# Fitting a nanobody to a glycine zipper 2TM domain-containing protein

The surface this nanobody covers is a patch of strands and adjoining loops, with aromatic, polar and charged side chains. It belongs to the target, a glycine zipper 2TM domain-containing protein from Bacillales.

Target sequence: MLDESNTDSLDHKVSTLSKGCGKNGHNVYWWGYNLYFDCNETRSLYQSFKAGGGATSGIAAISRFIPVPPTQLASAIAGVIGGGLVGFGQMIQDEHEGHGVRIRFTGLGYAAVPSGVFPQ

Starting nanobody sequence: EVQLLESGGGLVQPGGSLRLSCAASGRISSAFALAWFRQAPGKERELVSEIVARGITNYADSVKGRFTISRDNSKNTLYLQMNSLKPEDTAVYYCNAVDLRRENPEEYWGQGTLVTVSS

Structure prediction before any mutation:
């Protein structure tokens, strides 16, 4: 039973909503990066990527944390994701459960490529 | 849980070779990032070489062309072949493994093996 009521005790959906919007941030590791986008940033992110073209704002949002030119980052994403940048946007939207996403990149700097998208 | 044990360190003359081994007690899958680090006296620990994701290898500039990282999945072991050794390669070498399937992946470190390059 899925209910739109959010004021009473609900089953699985209420538990999910109690997580909130997620966080914004990043961690840098020797093996790569975890990038965190809250629910608002995640929506902006996948809308940018799914719009087609160069996904300029979405790429800029990620390139703040991975120190390479935006064109390099766009190429890295498009080169490993089926459907390219638009496909990446679809992956982000699919994993977004209202609480933002975590995007894992493996490799540092110019070697960095996306290797997973996960709900927060 | 993974426990790591390094071996193969020792004293060698400049220009010599050594092969380091890192035996793992737990299964190491292709979802693990594997690395060798080293720490020389008075210096910070530094990445020497890595295998990330299935088979992608990287090397520090100072060892590129001389060192080769490899793994043997059947023996659950990571290797570092070190050729053309120089005095500046003297350090304690550490094996590191990370299970990338986890959000906050736990790093597993060995206790280290000493390599001394000296005439």
């Amino acid at each position: 039973m899925l209910d739109e009521s959010n004021t009473d005790s609900l089953d699985h959906k209420v538990s999910t909503l109690s997580k909130g919007c997620g966080k914004n941030g990043h961690n840098v590791y020797w093996w790569g990066y975890n990038l965190y986008f809250d629910c608002n940033e995640t929506r902006s992110l996948y809308q940018s990527f799914k719009a087609g073209g160069g996904a300029t704002s979405g790429i800029a949002a990620i390139s703040r944390f991975i120190p390479v030119p935006p064109t390099q980052l766009a190429s890295a994403i498009a080169g490993v994701i089926g459907g390219g940048l638009v496909g990446f946007g679809q992956m982000i939207q699919d994993e977004h459960e209202g609480h933002g996403v975590r995007i894992r990149f493996t490799g540092l700097g110019y070697a960095a490529v996306p290797s997973g998208v996960f709900p927060q | 849980e993974v426990q790591l044990l390094e071996s193969g360190g020792g004293l060698v003359q400049p220009g010599g070779s050594l092969r380091l081994s890192c035996a793992a007690s737990g299964r190491i899958s292709s979802a693990f990032a594997l690395a060798w680090f080293r720490q020389a006296p008075g210096k910070e620990r530094e990445l020497v070489s890595e295998i990330v994701a299935r088979g992608i290898t990287n090397y520090a500039d100072s060892v590129k062309g001389r060192f080769t990282i490899s793994r043997d999945n059947s023996k659950n072991t990571l290797y570092l072949q070190m050729n053309s050794l120089k005095p500046e390669d003297t350090a304690v070498y550490y094996c590191n493994a990370v299970d990338l399937r986890r959000e906050n992946p736990e790093e597993y470190w060995g206790q280290g093996t000493l390599v001394t390059v000296s005439s």

All structures here are computed, and outcomes reflect predicted interface quality rather than measured affinity. Numbering is sequential along each chain and follows no antibody scheme. Every mutation is made in the binder, on the current lead: the best design so far, initially the starting nanobody.

## Trial 1

Q: Is there any binding benefit from V98I/E107Y?

A: None. The pair is a predicted liability, and the starting design stays. In the binder's CDR3, V98 rests against target W30 and W31, while E107 grazes W30. Both replacements are larger, and the variant cannot be placed confidently. Crowding is plausible, but neither mutation can be blamed alone.

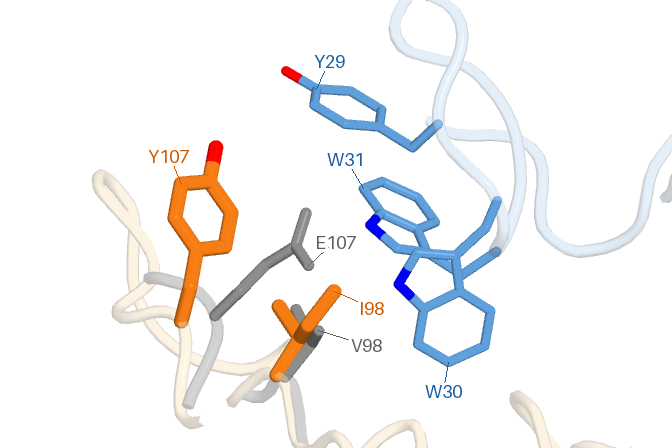
V98I/E107Y overlaid on the earlier design's pose, with old side chains gray, new ones orange, and target Y29, W30 and W31 blue. Throughout, dashed lines are the polar contacts of just the one model drawn; some don't hold up in repeat predictions, and the text doesn't count them.

## Trial 2

Q: What is the net effect on binding when the current lead takes A33T?

A: A predicted net loss, so alanine stays. Binder A33, in CDR1, sets its methyl group against target W30 and W31. With threonine, no reliable binding geometry emerges. Its branched, partly polar side chain may fit poorly so close to the rings.

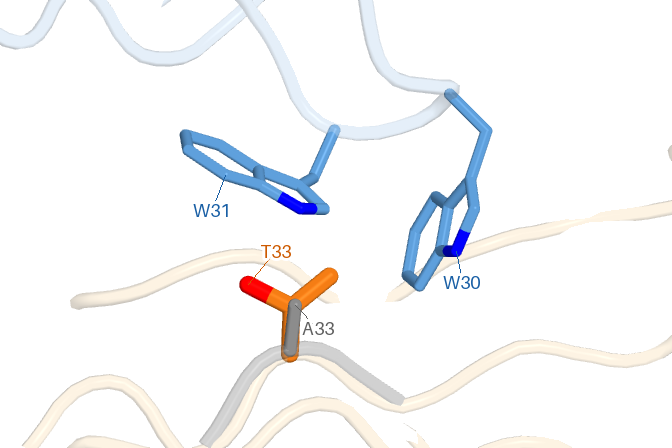
A33T laid onto the earlier pose beside target W30 and W31.

## Trial 3

Q: How does V98L affect the thermodynamic favourability of binding?

A: It is predicted to go down, and the mutation is dropped. Valine's contacts with target W30 and W31 give way to an uncertain pose. Leucine is also hydrophobic, so its greater reach or different shape is the likely difficulty.

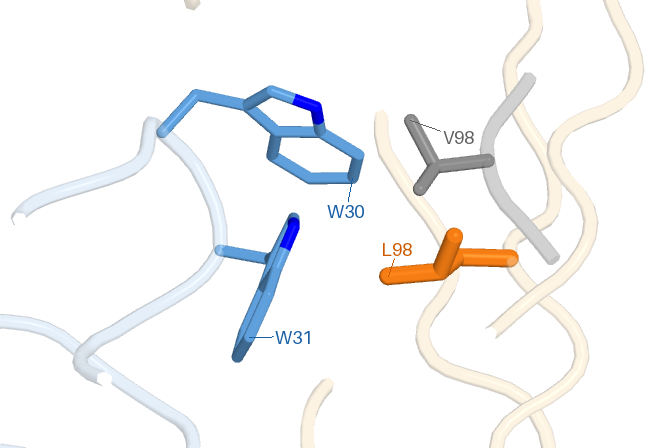
V98L beside target W30 and W31.

## Trial 4

Q: What is the expected binding outcome of N96L?

A: Probably improved binding, and this variant becomes the current lead. At the base of CDR3, binder N96 hydrogen-bonds to target W30, whereas leucine packs against it. Tryptophan's indole is mostly nonpolar, so covering it with hydrocarbon seems worth more here than the hydrogen bond.

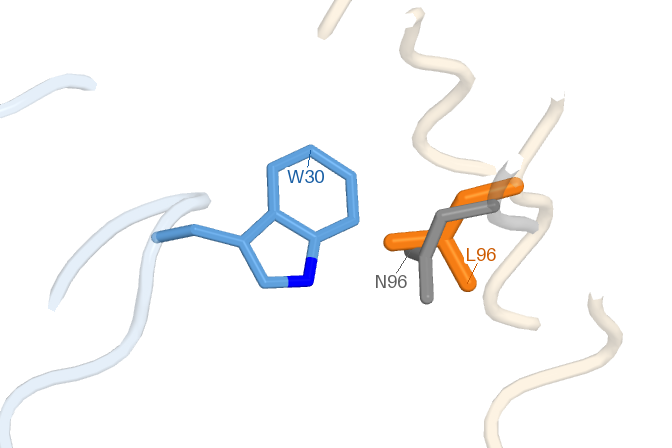
N96L next to target W30.

## Trial 5

Q: Does F32Y/E106P/E107S bring any binding benefit?

A: Yes, a predicted benefit, and all three mutations carry forward. In CDR3, binder S107 hydrogen-bonds to target W30, which glutamate only brushed, although binder A33 loses contact with target W31. Binder positions 32 (CDR1) and 106 (CDR3) have no consistent target contact before or after. The new bond may help, and proline may stiffen the loop, but their contributions cannot be separated.

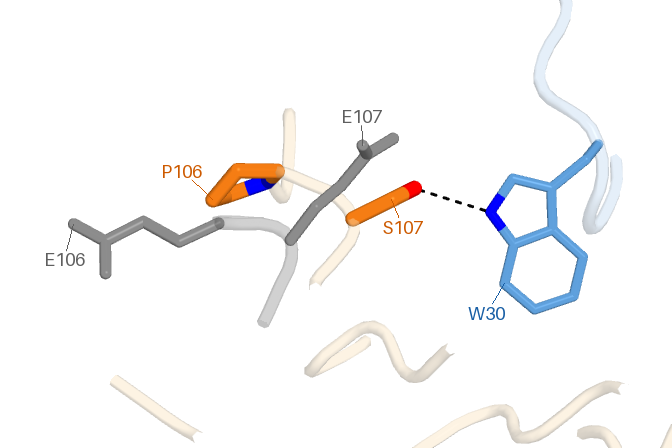
E107S and E106P with target W30.

## Trial 6

Q: What net effect does V52M/I56G/L100T have on binding?

A: A large predicted loss, leaving the current lead unchanged. In the lead's CDR2, V52 lies against target T106 and I56 skims target V113. In CDR3, L100 packs against target W31 and makes a backbone hydrogen bond to target R104. The variant has no dependable pose. Reduced hydrophobic cover or a looser CDR2 could each contribute.

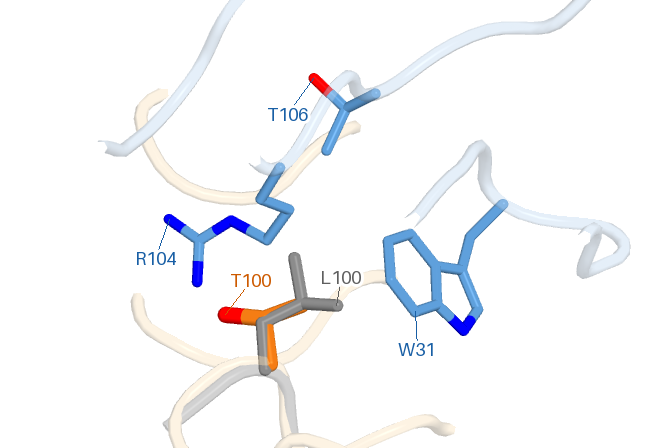
L100T overlaid on the earlier pose near target W31, R104 and T106.

## Trial 7

Q: How is the favourability of binding affected by L96N/E103P?

A: It falls sharply in the prediction, and neither mutation is kept. L96N undoes the helpful substitution beside target W30. Binder E103, in CDR3, makes a backbone hydrogen bond to target N34, hydrogen-bonds to target Y36, and packs against Y36 and target R102. Proline lacks both a carboxylate and a backbone NH, so it may disrupt this network, though the variant's placement is too uncertain to tell.

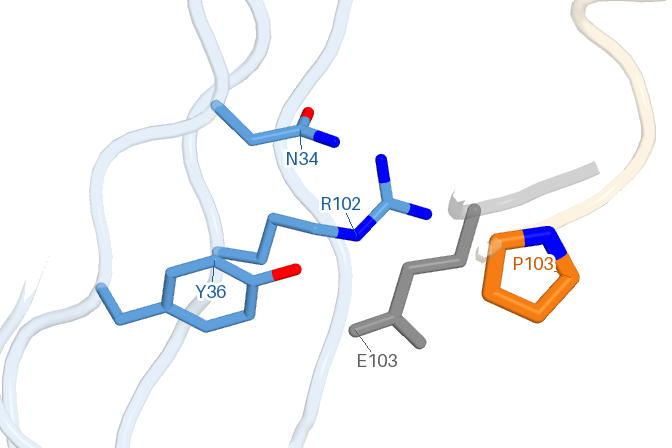
E103P laid onto the earlier pose with target N34, Y36 and R102.

## Trial 8

Q: What binding outcome is expected from A35R/E103D?

A: Probably much weaker binding, so the current lead stands. Binder A35, in CDR1, sits against target W30, where a long, charged arginine could be hard to accommodate. E103D keeps the charge but shortens the side chain facing target Y36 and R102. No trustworthy pose is available to show which change matters more.

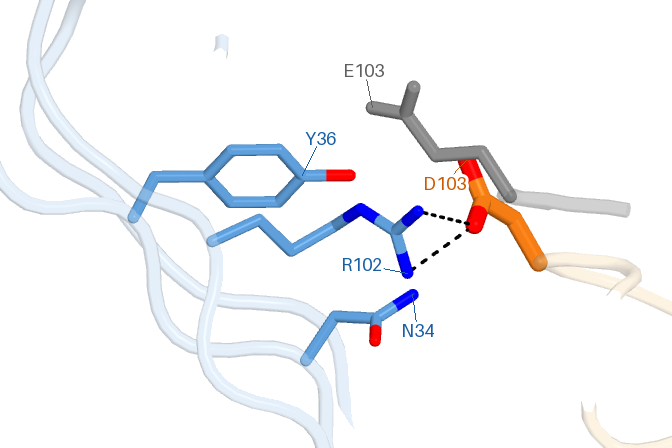
E103D among target N34, Y36 and R102.

## Trial 9

Q: Does binding benefit from P105K/S107Y?

A: No. The pair is a major predicted liability and is discarded. In the lead's CDR3, P105 rests on target W31 and S107 hydrogen-bonds to target W30. Lysine replaces a compact ring with a flexible, charged chain, and the variant finds no clear placement. Tyrosine at binder position 107 also appeared in Trial 1's loss, hinting at limited room, though neither trial isolates it.

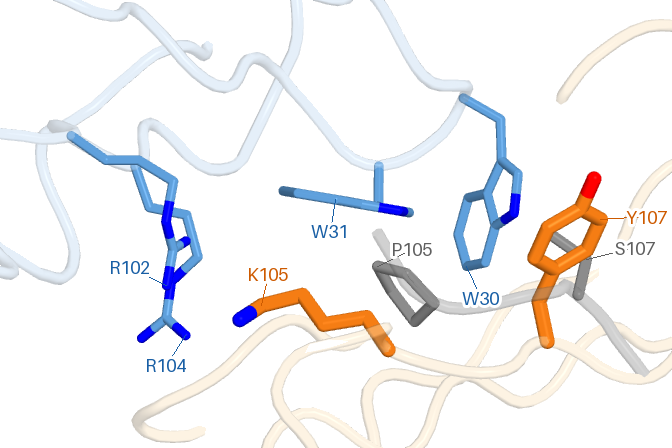
S107Y and P105K overlaid on the earlier pose with target W30, W31, R102 and R104.

## Trial 10

Q: What is the net effect on binding of giving the current lead N104E?

A: A large computed loss, so asparagine stays. Binder N104, in CDR3, hydrogen-bonds to target Y29, while glutamate makes only glancing contact with it. The shorter, neutral amide apparently suits this spot. Glutamate's carboxylate cannot donate a hydrogen bond, and its extra length may spoil the geometry.

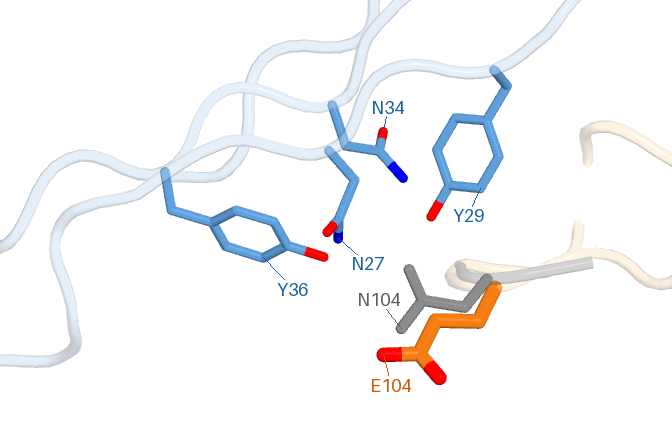
N104E with target N27, Y29, N34 and Y36.

## Trial 11

Q: What does L34I/P105I do to the favourability of binding?

A: It drops steeply in the model, and the pair is set aside. Binder L34, in CDR1, has only marginal contact with target W30, whereas binder P105 packs against target W31. The variant's pose is unresolved. Both charged and hydrophobic replacements for P105 now accompany losses, suggesting that its ring or backbone restraint matters, although each came with another mutation.

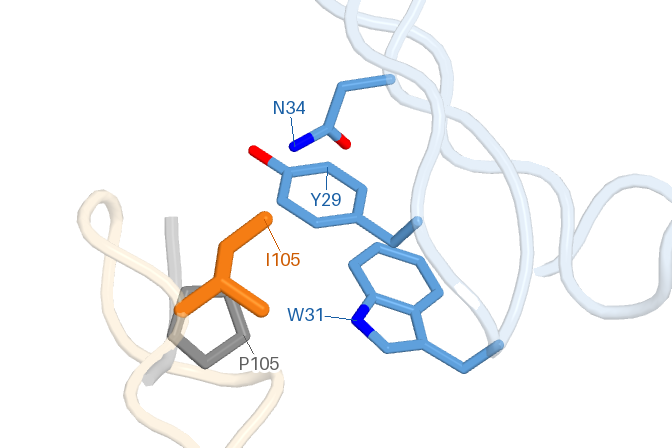
P105I laid onto the earlier pose near target Y29, W31 and N34.

## Trial 12

Q: How is binding expected to fare with V98I/L100F?

A: Probably far worse, and the current lead is retained. Binder V98 contacts target W30 and W31, and binder L100 lies against W31 while making a backbone hydrogen bond to target R104. Enlarging both leaves no convincing pose. Overfilling the space around the tryptophans would fit Trials 1 and 3 as well.

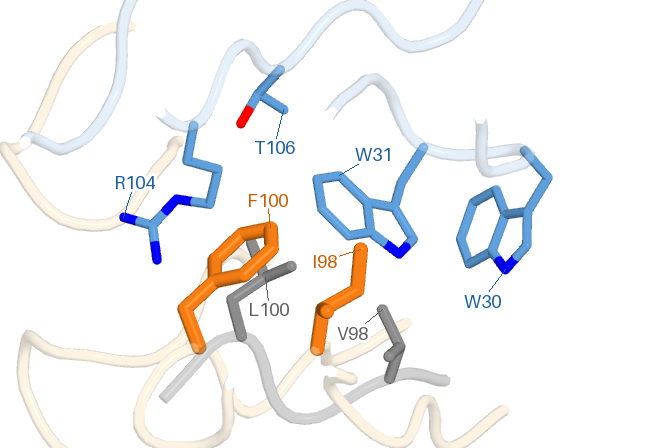
L100F and V98I with target W30, W31, R104 and T106.

## Trial 13

Q: Is there any binding benefit from A31S/V98G?

A: Yes, a predicted benefit, and both join the current lead. Binder position 31, in CDR1, makes no lasting target contact with either side chain. G98 gives up valine's packing against target W30 and W31 and only brushes W30, yet binder A33 regains contact with W31. Removing bulk may let the rings settle closer to CDR1. That fits the losses with larger residues at position 98, although A31S may contribute too.

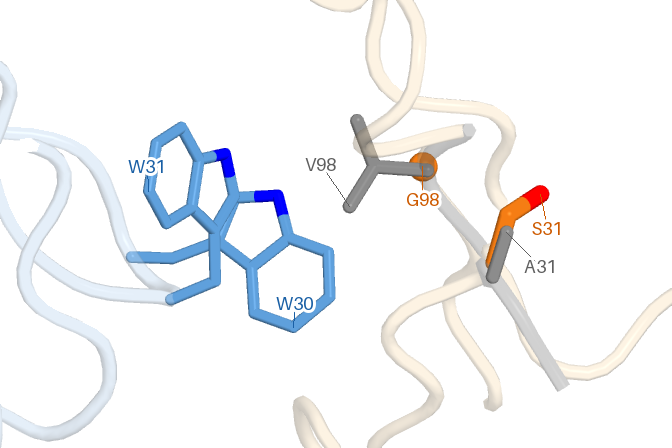
V98G and A31S with target W30 and W31.

## Trial 14

Q: What net change in binding follows from E50L/I56V?

A: A predicted net gain, making this the current lead. In CDR2, binder E50 only skims target W30, W31 and G107, while leucine packs against both tryptophans. V56 loses isoleucine's faint contact with target V113. Nearby, binder R54 now meets V113, binder T57 meets target G107, and binder N58 hydrogen-bonds to the backbone of target L108. Replacing a charge beside the rings with hydrocarbon plausibly seats CDR2 better, though E50L is not tested alone.

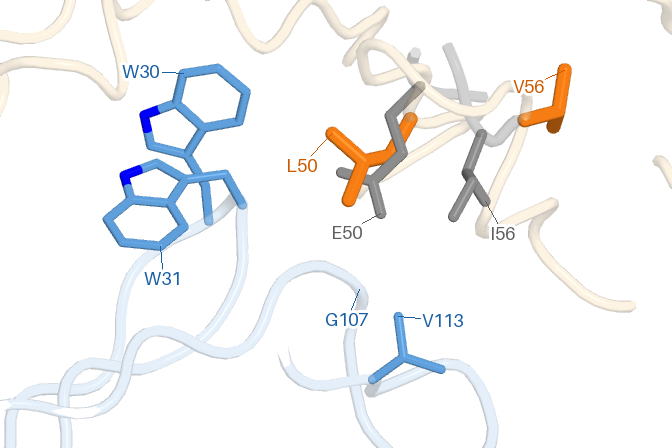
E50L/I56V with target W30, W31, G107 and V113.

## Trial 15

Q: How does the thermodynamic favourability of binding respond to L50Y/V52I/A97S?

A: It is predicted to fall greatly, so none is adopted. Binder Y50 keeps contact with target W30, reaches target G107 and hydrogen-bonds to the backbone of target L108, but loses leucine's packing against target W31. Binder position 52 still rests on target T106, and position 97, in CDR3, still grazes W30. The contacts just gained by binder R54, T57 and N58 disappear. Tyrosine may be making its own contacts at the expense of the rest of CDR2.

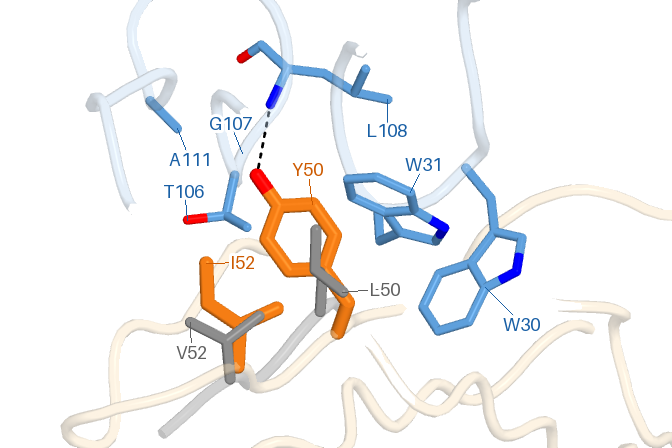
L50Y and V52I with target W30, W31, T106, G107, L108 and A111.

## Trial 16

Q: What is the expected binding outcome of A33F/L96T?

A: Probably greatly diminished binding, and the current lead holds. Binder A33 fits against target W30 and W31, and binder L96 against W30. The variant cannot be positioned reliably. Phenylalanine may crowd a site where even threonine was unfavourable, while T96 offers less nonpolar surface than leucine.

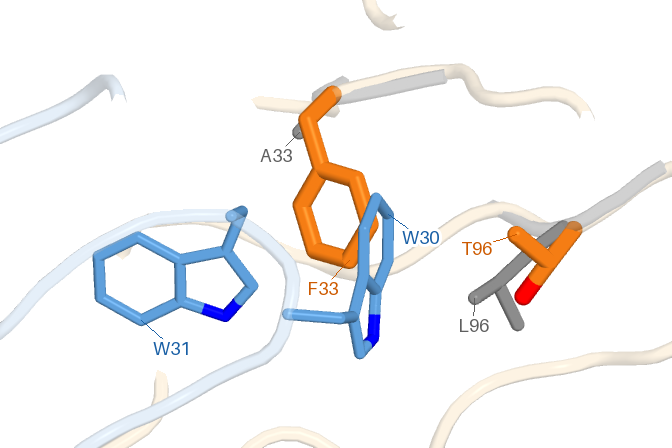
A33F/L96T overlaid on the earlier pose beside target W30 and W31.

## Trial 17

Q: Does V52H/E103D offer any binding benefit?

A: None. It is a large predicted liability and is not kept. Binder H52 still packs against target T106. Binder D103 preserves glutamate's contacts with target N34, Y36 and R102, and adds a salt bridge to R102. Binder V56 and P105 gain contacts with target V113 and Y29 respectively, while binder R54 and T57 lose theirs with target V113 and G107. CDR2 may shift, but the contacts do not explain so large a loss.

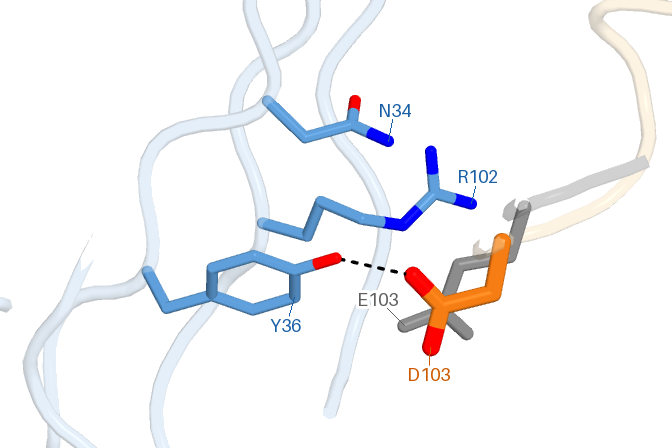
E103D beside target N34, Y36 and R102.

## The resulting design

The best design overall comes from Trial 14 and carries A31S/F32Y/E50L/I56V/N96L/V98G/E106P/E107S. Its interface is modelled with confidence, and its predicted binding is far better than the starting nanobody's.

Final sequence: EVQLLESGGGLVQPGGSLRLSCAASGRISSSYALAWFRQAPGKERELVSLIVARGVTNYADSVKGRFTISRDNSKNTLYLQMNSLKPEDTAVYYCLAGDLRRENPPSYWGQGTLVTVSS

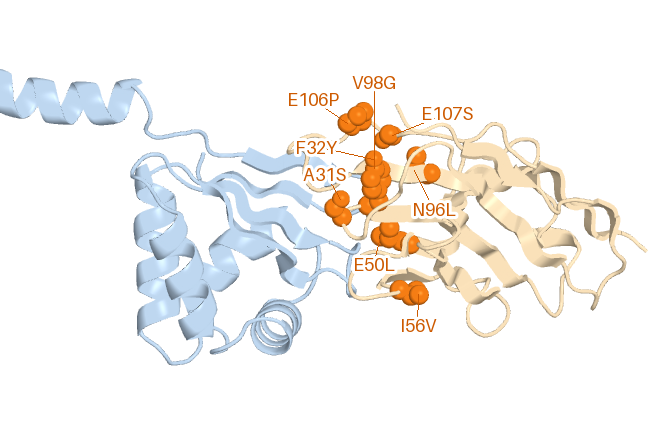
The whole final complex, with the target pale blue, the binder pale orange, and side chains that differ from the start as orange spheres.

## What this target wants from a binder

The predictions favour a close, largely nonpolar fit around target W30 and W31. Binder L50, L96, L100, P105 and framework F37 supply hydrophobic surface, A33 and A35 provide compact contacts, and G98 appears to leave room. A small polar side chain, binder S107, adds a hydrogen bond to W30.

Along the target's strands, they favour polar partners in CDR3: neutral N104 for target Y29, and E103 for target N34, Y36 and R102. In CDR2, they favour keeping V52, R54, T57 and N58 against target T106, V113, G107 and L108 respectively.

Single mutations argue against threonine at binder position 33, leucine at 98 and glutamate at 104. Combined mutations suggest, less firmly, avoiding bulky residues at 35 and 107, tyrosine at 50, and replacement of P105 or E103. A new hydrogen bond or salt bridge does not ensure better predicted binding, particularly when neighbouring contacts are lost.